# Designing a minibinder against bacterial ribosomal protein bS6

The target was bS6, a protein of the bacterial small ribosomal subunit.

Target sequence: MKTGRRVYMKAYETVFITDPDIPEEDLDKITERLTGIVDNFNGKIIGVTKWGKKKLAYRIKKRTKGYYFVLNYLGNRDLTTELERVLKLDDRIIKYLTLKADEDAELDSGEEKGPEQEEKTEDMDTQNEDIKGE

The site was a face of beta strands and an adjoining loop. The starting binder, a helical protein of 82 residues, laid its first helix across the strands, with its third helix alongside.

Starting binder: EEEEEEEERDDDDDADTKLELLLILLLNRYKRLVKKMKRNPSAEARAKYEKFMKKIEAMMKALRKNDPKIAEFFEEMLRAAQ

The two are predicted to dock like this:
């Protein structure tokens, strides 16, 4: 069944933290799974922002670091419920939170912001192994 | 108003870790605001940016006083957002 745009979609933001020891390949699979869910629920991806591996302010389940991601999308409550269900069941997801983007629900969200959010951050690509290596 | 149906599911220091995630969402909005201002500069966009920056500065000051761990985290993430 092919549906056009839904009237009354709302803007949402979901932030989640992944295991710091997860391979990059698995990070990509997680983000692809989540964006696929948005598509399956006839939502619209606005962007995926990779914040990189960062130290946690407080330990979560004995971890001191994690990868932070923010997913911006349009959808409804059924979509947000399914996304959180998937995040909850995935052991590699340390924590997550979803908020409605009420104040800016209609900013540029109806149109693609150029190509998908490219990884322009150096935190995820080639980290300085001088700092982490030895 | 609006019907907020969010359910808190985590048990481990949920308030503190929820604050971390809220701060990341705040900074993500900052990045989007800066990007929008660069694409379409205007007096309105600049005023919005300056108002938002004042809010960030006030929050940082309060965090440094009340919770140094969160303040350190926020400062690191703010640097990453710029």
């Amino acid at each position: 069944m092919k549906t056009g745009r839904r009237v009354y979609m709302k803007a949402y933001e979901t932030v989640f933290i992944t295991d710091p020891d997860i391979p990059e390949e698995d990070l990509d699979k997680i983000t692809e799974r989540l964006t696929g869910i948005v598509d399956n629920f006839n939502g619209k991806i606005i962007g995926v922002t990779k914040w990189g591996k960062k130290k946690l302010a407080y330990r979560i389940k004995k971890r001191t670091k994690g990868y932070y991601f923010v997913l911006n999308y349009l959808g409804n409550r059924d979509l947000t419920t399914e996304l959180e269900r998937v995040l909850k069941l995935d052991d590699r997801i340390i924590k997550y939170l979803t908020l409605k983007a009420d104040e800016d629900a209609e900013l540029d969200s109806g149109e693609e912001k150029g190509p998908e959010q490219e990884e322009k951050t150096e935190d995820m690509d080639t980290q300085n192994e001088d700092i982490k290596g030895e | 108003e609006e019907e907020e149906e969010e359910e808190e599911r985590d048990d481990d220091d949920d308030a503190d870790t929820k604050l971390e995630l809220l701060l990341i969402l705040l900074l993500n909005r900052y990045k989007r605001l800066v990007k929008k201002m660069k694409r379409n500069p205007s007096a309105e966009a600049r005023a919005k940016y300056e108002k938002f920056m004042k809010k960030i500065e006030a929050m940082m000051k309060a965090l440094r006083k009340n919770d140094p761990k969160i303040a350190e985290f926020f400062e690191e993430m703010l640097r990453a957002a710029q």

All structures and binding outcomes here came from computation, and none was measured. Each step applied one or two substitutions to the binder and was compared with the best design so far.

## Along the first helix

Step 1 combined D16K and M60R, and the variant was predicted to bind far better. In the first helix, Asp16 had only rested against target Tyr58, whereas the longer lysine also hydrogen-bonded to it. The pose shifted, and binder Asp67 gained packing against the same tyrosine. Position 60, in the second helix, made no lasting contact with either side chain. A firmer hold on Tyr58 was a plausible explanation, although the substitutions were not separated. Both were carried forward.

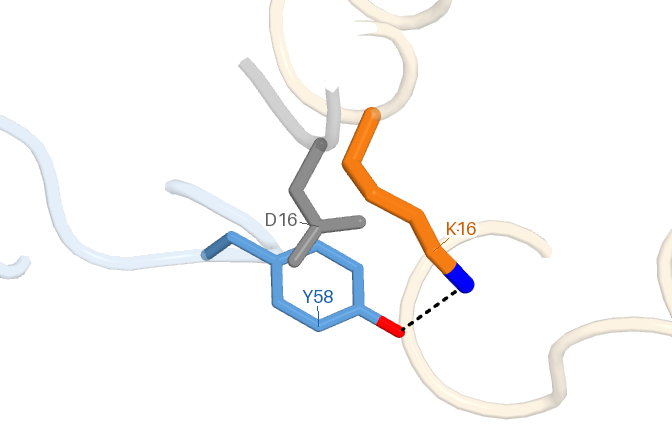
D16K beside target Tyr58, with the old side chain gray, the new one orange and target residues blue. Here and below, any dashes link polar atoms that lie close in one sampled model; the text follows the consensus of the predictions, so the two can differ.

In step 2, R39E left predicted binding about the same. Neither side chain engaged the target steadily, which probably explained why a charge reversal was tolerated. Arg39 stayed.

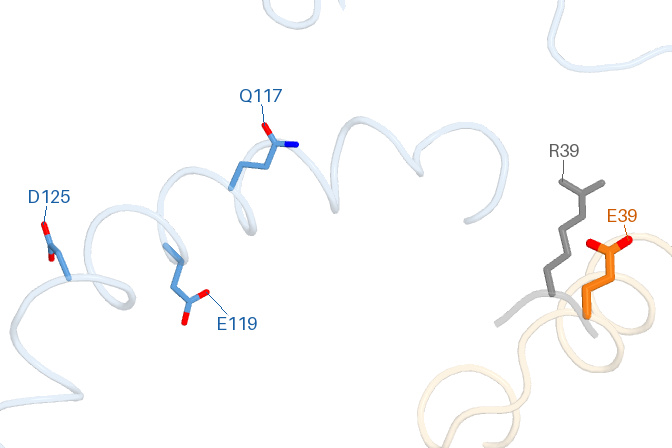
R39E with target Gln117, Glu119 and Asp125.

Step 3 paired L25I with E75D, with no real change in predicted binding. Binder Leu25 had lain against target Glu13, Val15, Val70 and Leu99, and isoleucine kept only Val15 and Leu99. That remaining hydrophobic contact may have sufficed, while position 75 stayed clear of the target. Neither substitution was kept.

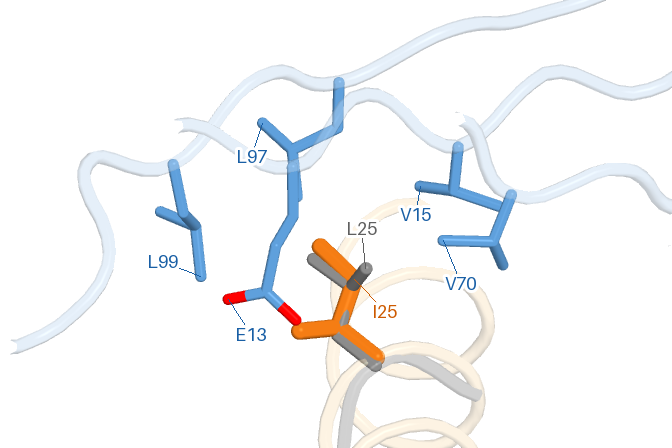
L25I among target Glu13, Val15, Val70, Leu97 and Leu99.

## The target loop at Ala57 and Tyr58

With E20Q and K69R in step 4, the binder was predicted to bind about as well as before. Like binder Glu20, glutamine hydrogen-bonded to the backbone of target Ala57 and Tyr58, though it lost the bond to target Tyr68. Arg69, in the third helix, leaned on Tyr58 as lysine had. The pair largely preserved the existing contacts and was not adopted.

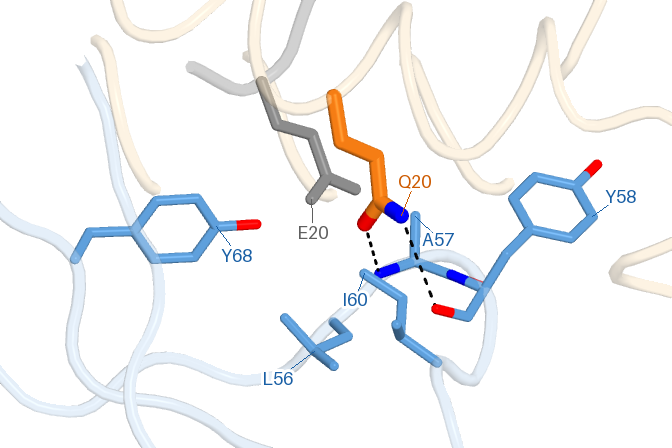
E20Q with target Leu56, Ala57, Tyr58, Ile60 and Tyr68.

Step 5 tried K69F alone, which was predicted to bind worse. Phenylalanine still packed against target Tyr58, so the contacts did not explain the drop. This spot may suit a flexible side chain with a polar tip better than a hydrophobic ring.

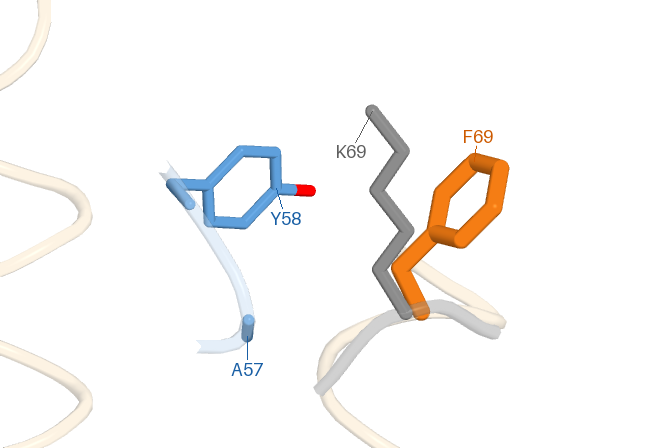
K69F beside target Ala57 and Tyr58.

K16I and K69L followed in step 6, and the variant was predicted to bind worse. Both new side chains touched target Tyr58, but isoleucine could not supply the hydrogen bond of Lys16. Binder Glu20 also lost its bond to target Tyr68, and binder Lys31 left target Trp51. Hydrophobic contact seemed a poor replacement for the lysines, though their shares of the loss were unresolved.

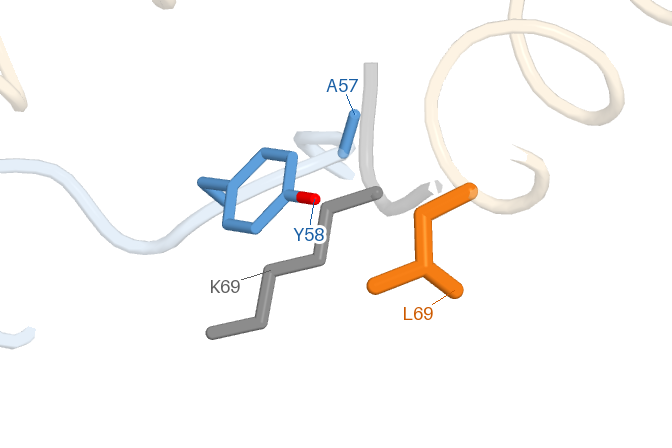
K69L beside target Ala57 and Tyr58.

In step 7, the E20A variant was predicted to bind worse. Alanine gave up all of the glutamate's hydrogen bonds and only grazed target Ala57. Binder Lys31 and Asp67 also lost their packing on target Trp51 and Tyr58, respectively. Position 20 apparently needed enough length to engage the loop.

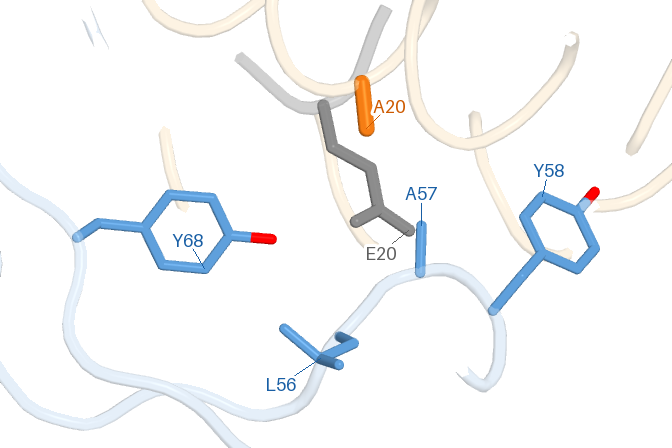
E20A with target Leu56, Ala57, Tyr58 and Tyr68.

## The strand face and its borders

Step 8 introduced L21K and R29Y, and the result was predicted to bind far worse, with no reliable placement on the target. Binder Leu21 had nestled among target Val15, Ile17, Lys95, Tyr96 and Leu97, while binder Arg29 had only brushed target Glu13. Burying a charge in that largely nonpolar patch was the likelier problem, but R29Y could not be ruled out.

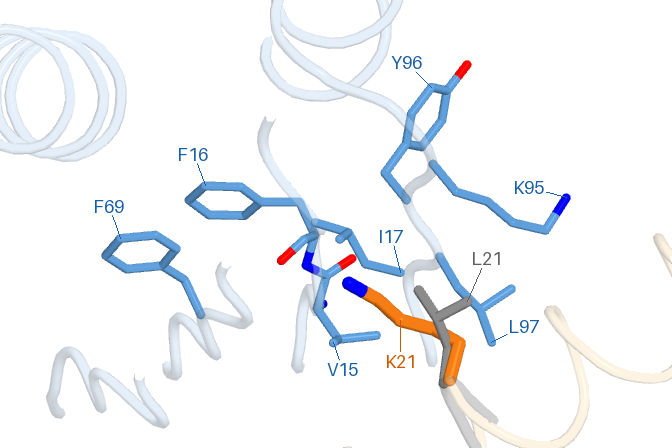
L21K, laid onto the earlier design's pose, among target Val15, Ile17, Lys95, Tyr96 and Leu97.

The variant in step 9, carrying E20M and M77Q, was predicted to bind worse. Methionine at 20 traded hydrogen bonds for packing against target Leu56, Ala57 and Ile60. In the third helix, Gln77 gained a hydrogen bond to target Lys54 but lost the contact Met77 had made with target Tyr68. Either exchange could have been costly.

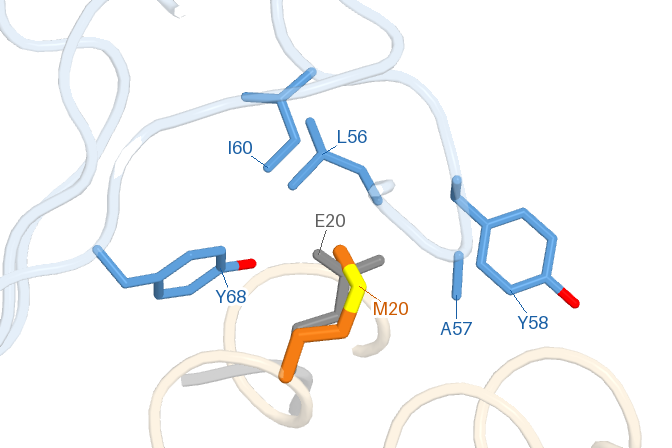
E20M with target Leu56, Ala57, Tyr58, Ile60 and Tyr68.

For D12E and K36A in step 10, the binding prediction hardly moved. Neither first-helix position held a steady target contact before or after, and both substitutions were dropped.

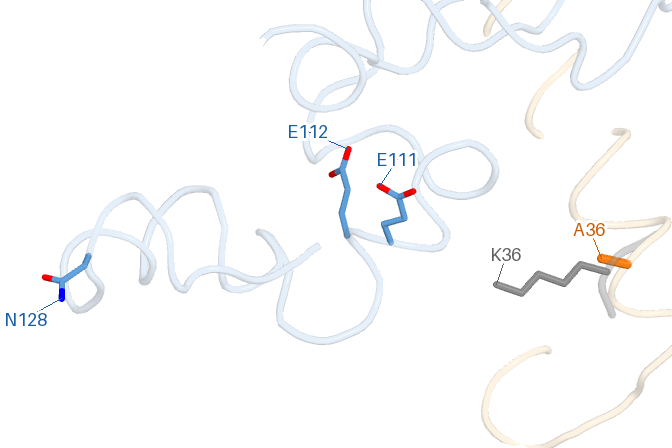
K36A with target Glu111, Glu112 and Asn128.

Step 11 combined L27Y and D67V, giving a variant predicted to bind far worse, for which no trustworthy pose emerged. Binder Leu27 had rested on target Trp51, and Asp67, in a binder loop, had hydrogen-bonded to and packed against target Tyr58. Tyrosine added bulk at one site while valine removed hydrogen-bonding capacity at the other, so both were suspects.

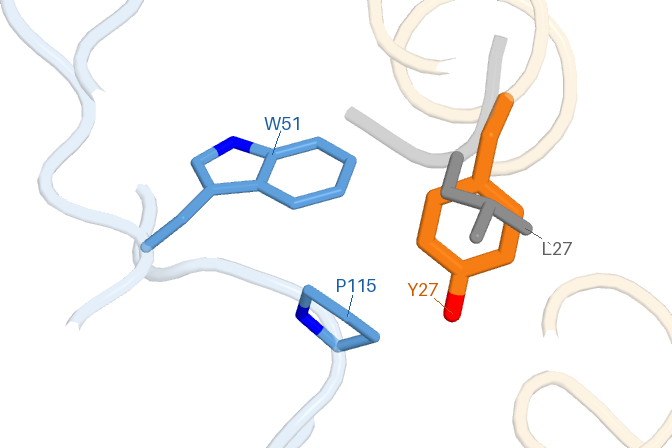
L27Y with target Trp51 and Pro115.

L21I, alone in step 12, was predicted to bind worse. Isoleucine kept target Val15, Lys95 and Leu97 but no longer reached Ile17 or Tyr96. Binder Ile24 and Leu25 also lost target Val15 and Val70, respectively. Leucine and isoleucine are the same size but branch at different carbons, so shape seemed to matter here as well as hydrophobicity.

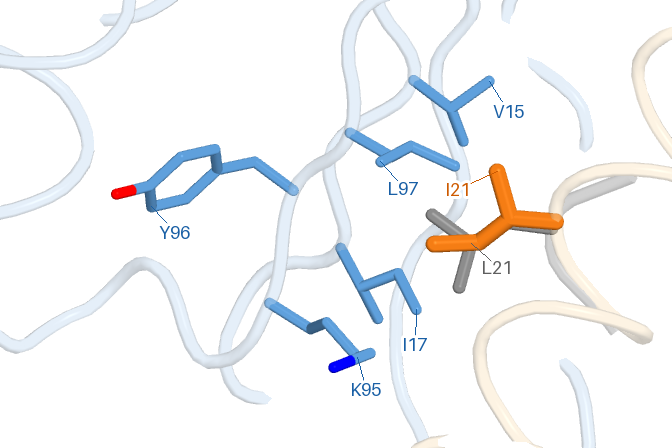
L21I among target Val15, Ile17, Lys95, Tyr96 and Leu97.

Step 13, K35Q, made little difference to predicted binding. The lysine had only skimmed target Glu112 and Gln117, and glutamine made no lasting contact. Binder Glu20 lost its bond to target Tyr68 without evident cost, suggesting that bond was dispensable. Lys35 stayed.

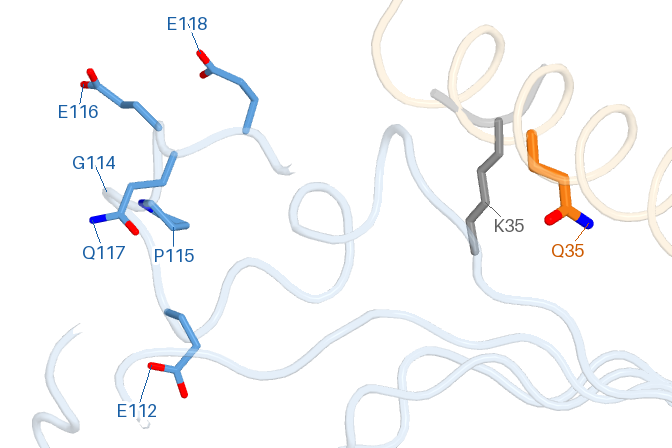
K35Q with target Glu112, Gly114, Pro115, Glu116, Gln117 and Glu118.

Step 14 brought together D12E and E20Q, and predicted binding was essentially unchanged. Position 12 remained out of contact, while Gln20 again held the backbone of target Ala57 and Tyr58. A neutral amide can accept hydrogen bonds too, so the negative charge appeared unnecessary. Neither substitution was kept.

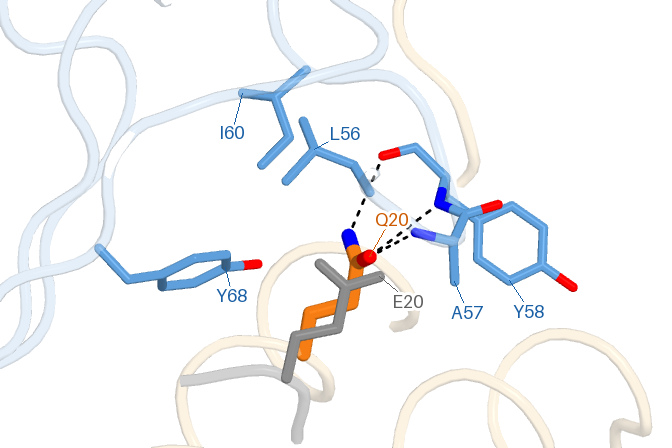
E20Q with target Leu56, Ala57, Tyr58, Ile60 and Tyr68.

## Around target Trp51 and Tyr68

In step 15, L27F by itself was predicted to bind far worse. The ring still met target Trp51, but the pose shifted. Binder Asn28 lost target Val70, and binder Phe73 and Glu20 lost target Tyr68, although Leu21 gained contact there. Together with the L27Y variant, this suggested that an aromatic ring at 27 disturbed the seating of the helix.

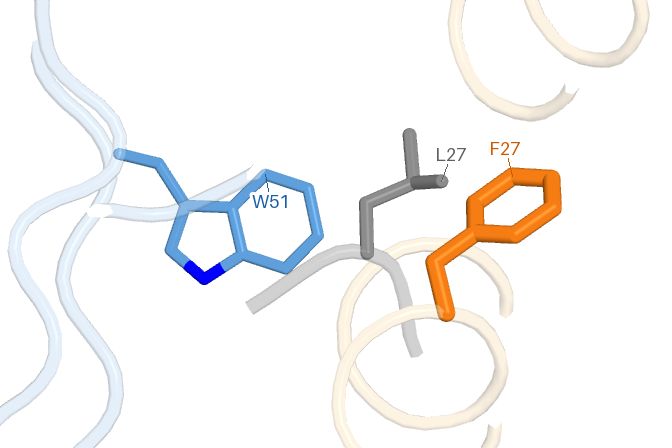
L27F against target Trp51.

Step 16 made I24V and L78Y, and this design was predicted to bind better. The smaller valine touched target Val15, Trp51 and Tyr68 just as isoleucine had, while position 78, in the third helix, had no steady target contact either way. The contacts therefore did not explain the gain or single out a substitution. Both were carried into the new best design so far.

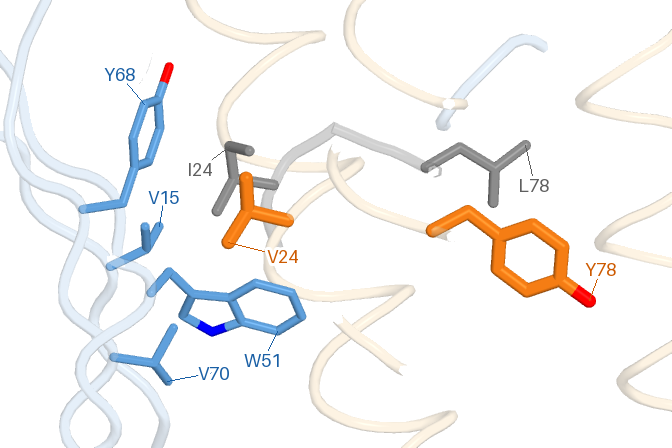
I24V and L78Y with target Val15, Trp51, Tyr68 and Val70.

E20Y and V24T, in step 17, were predicted to leave binding roughly level. Tyr20 replaced the backbone hydrogen bonds with packing on target Leu56 and Ala57, and the more polar Thr24 lost target Trp51. Binder Asp67 lost its bond to target Tyr58, but binder Asp13 reached that ring and binder Glu72 formed a salt bridge with target Lys55. Gains may have offset losses, and the pair was not adopted.

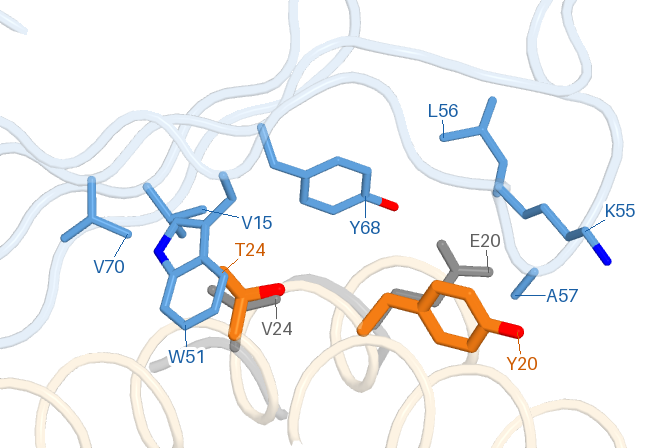
E20Y and V24T with target Val15, Trp51, Lys55, Leu56, Ala57, Tyr68 and Val70.

With N28V and M77L, the step 18 variant was predicted to bind far worse. Valine preserved packing on target Trp51 and Val70 but could not make the hydrogen bonds from binder Asn28 to target Trp51 and Asn72. Leu77 kept target Lys54 and lost Trp51. Binder Arg32 moved from target Asn72 to a salt bridge with target Asp108. The missing hydrogen bonds were a plausible cause, though M77L may have contributed.

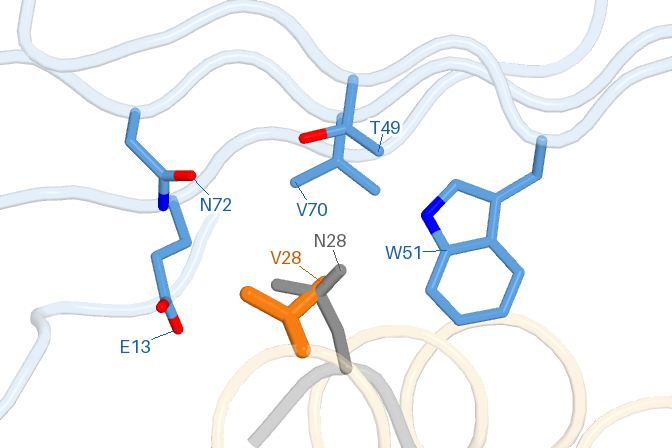
N28V with target Glu13, Thr49, Trp51, Val70 and Asn72.

## The third helix at the target loop

Step 19 applied K69R alone, and it was predicted to bind better. Arginine kept the lysine's packing on target Tyr58 and added a hydrogen bond to the backbone of target Ala57, probably through the reach of its guanidinium group. In step 4 it had made no such bond, so its benefit seemed to depend on the surrounding sequence. It was kept.

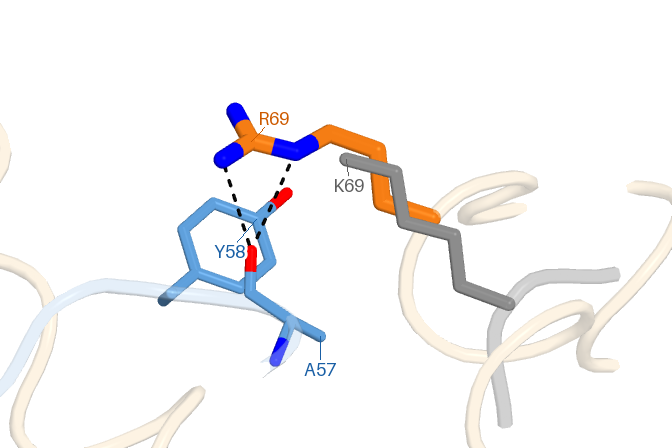
K69R beside target Ala57 and Tyr58.

## What this target wants from a binder

The best design overall carried D16K, I24V, M60R, K69R and L78Y. It had a confidently modelled interface and was predicted to bind far better than the start.

Final binder: EEEEEEEERDDDDDAKTKLELLLVLLLNRYKRLVKKMKRNPSAEARAKYEKFMKKIEAMRKALRKNDPRIAEFFEEMYRAAQ

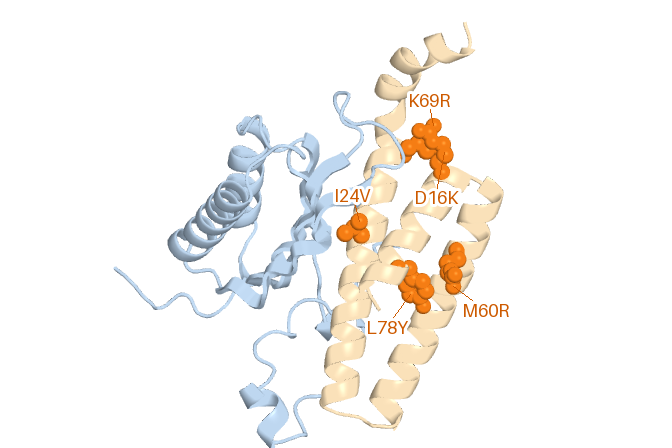
The whole final complex, with the target pale blue, the binder pale orange and side chains that differ from the start as orange spheres.

On the strands, the predictions favored aliphatic binder side chains of the right shape: leucine at 21, leucine or isoleucine at 25, and leucine at 27 against target Trp51. The best design also had valine at 24, a hydrogen-bonding Asn28 and Met77, though these positions were only tested in pairs.

At the target loop, they favored side chains that could both pack and hydrogen-bond: arginine at binder position 69, glutamate or glutamine at 20 and, on evidence from paired substitutions, Lys16 and Asp67. Binder positions 12, 35, 36, 39 and 75 tolerated the changes tried.

The predictions argued against an aromatic ring at 27, isoleucine or probably a charge at 21, alanine at 20, and hydrophobic replacements at 69. Less certainly, they discouraged giving up the polar groups at 16, 28 and 67.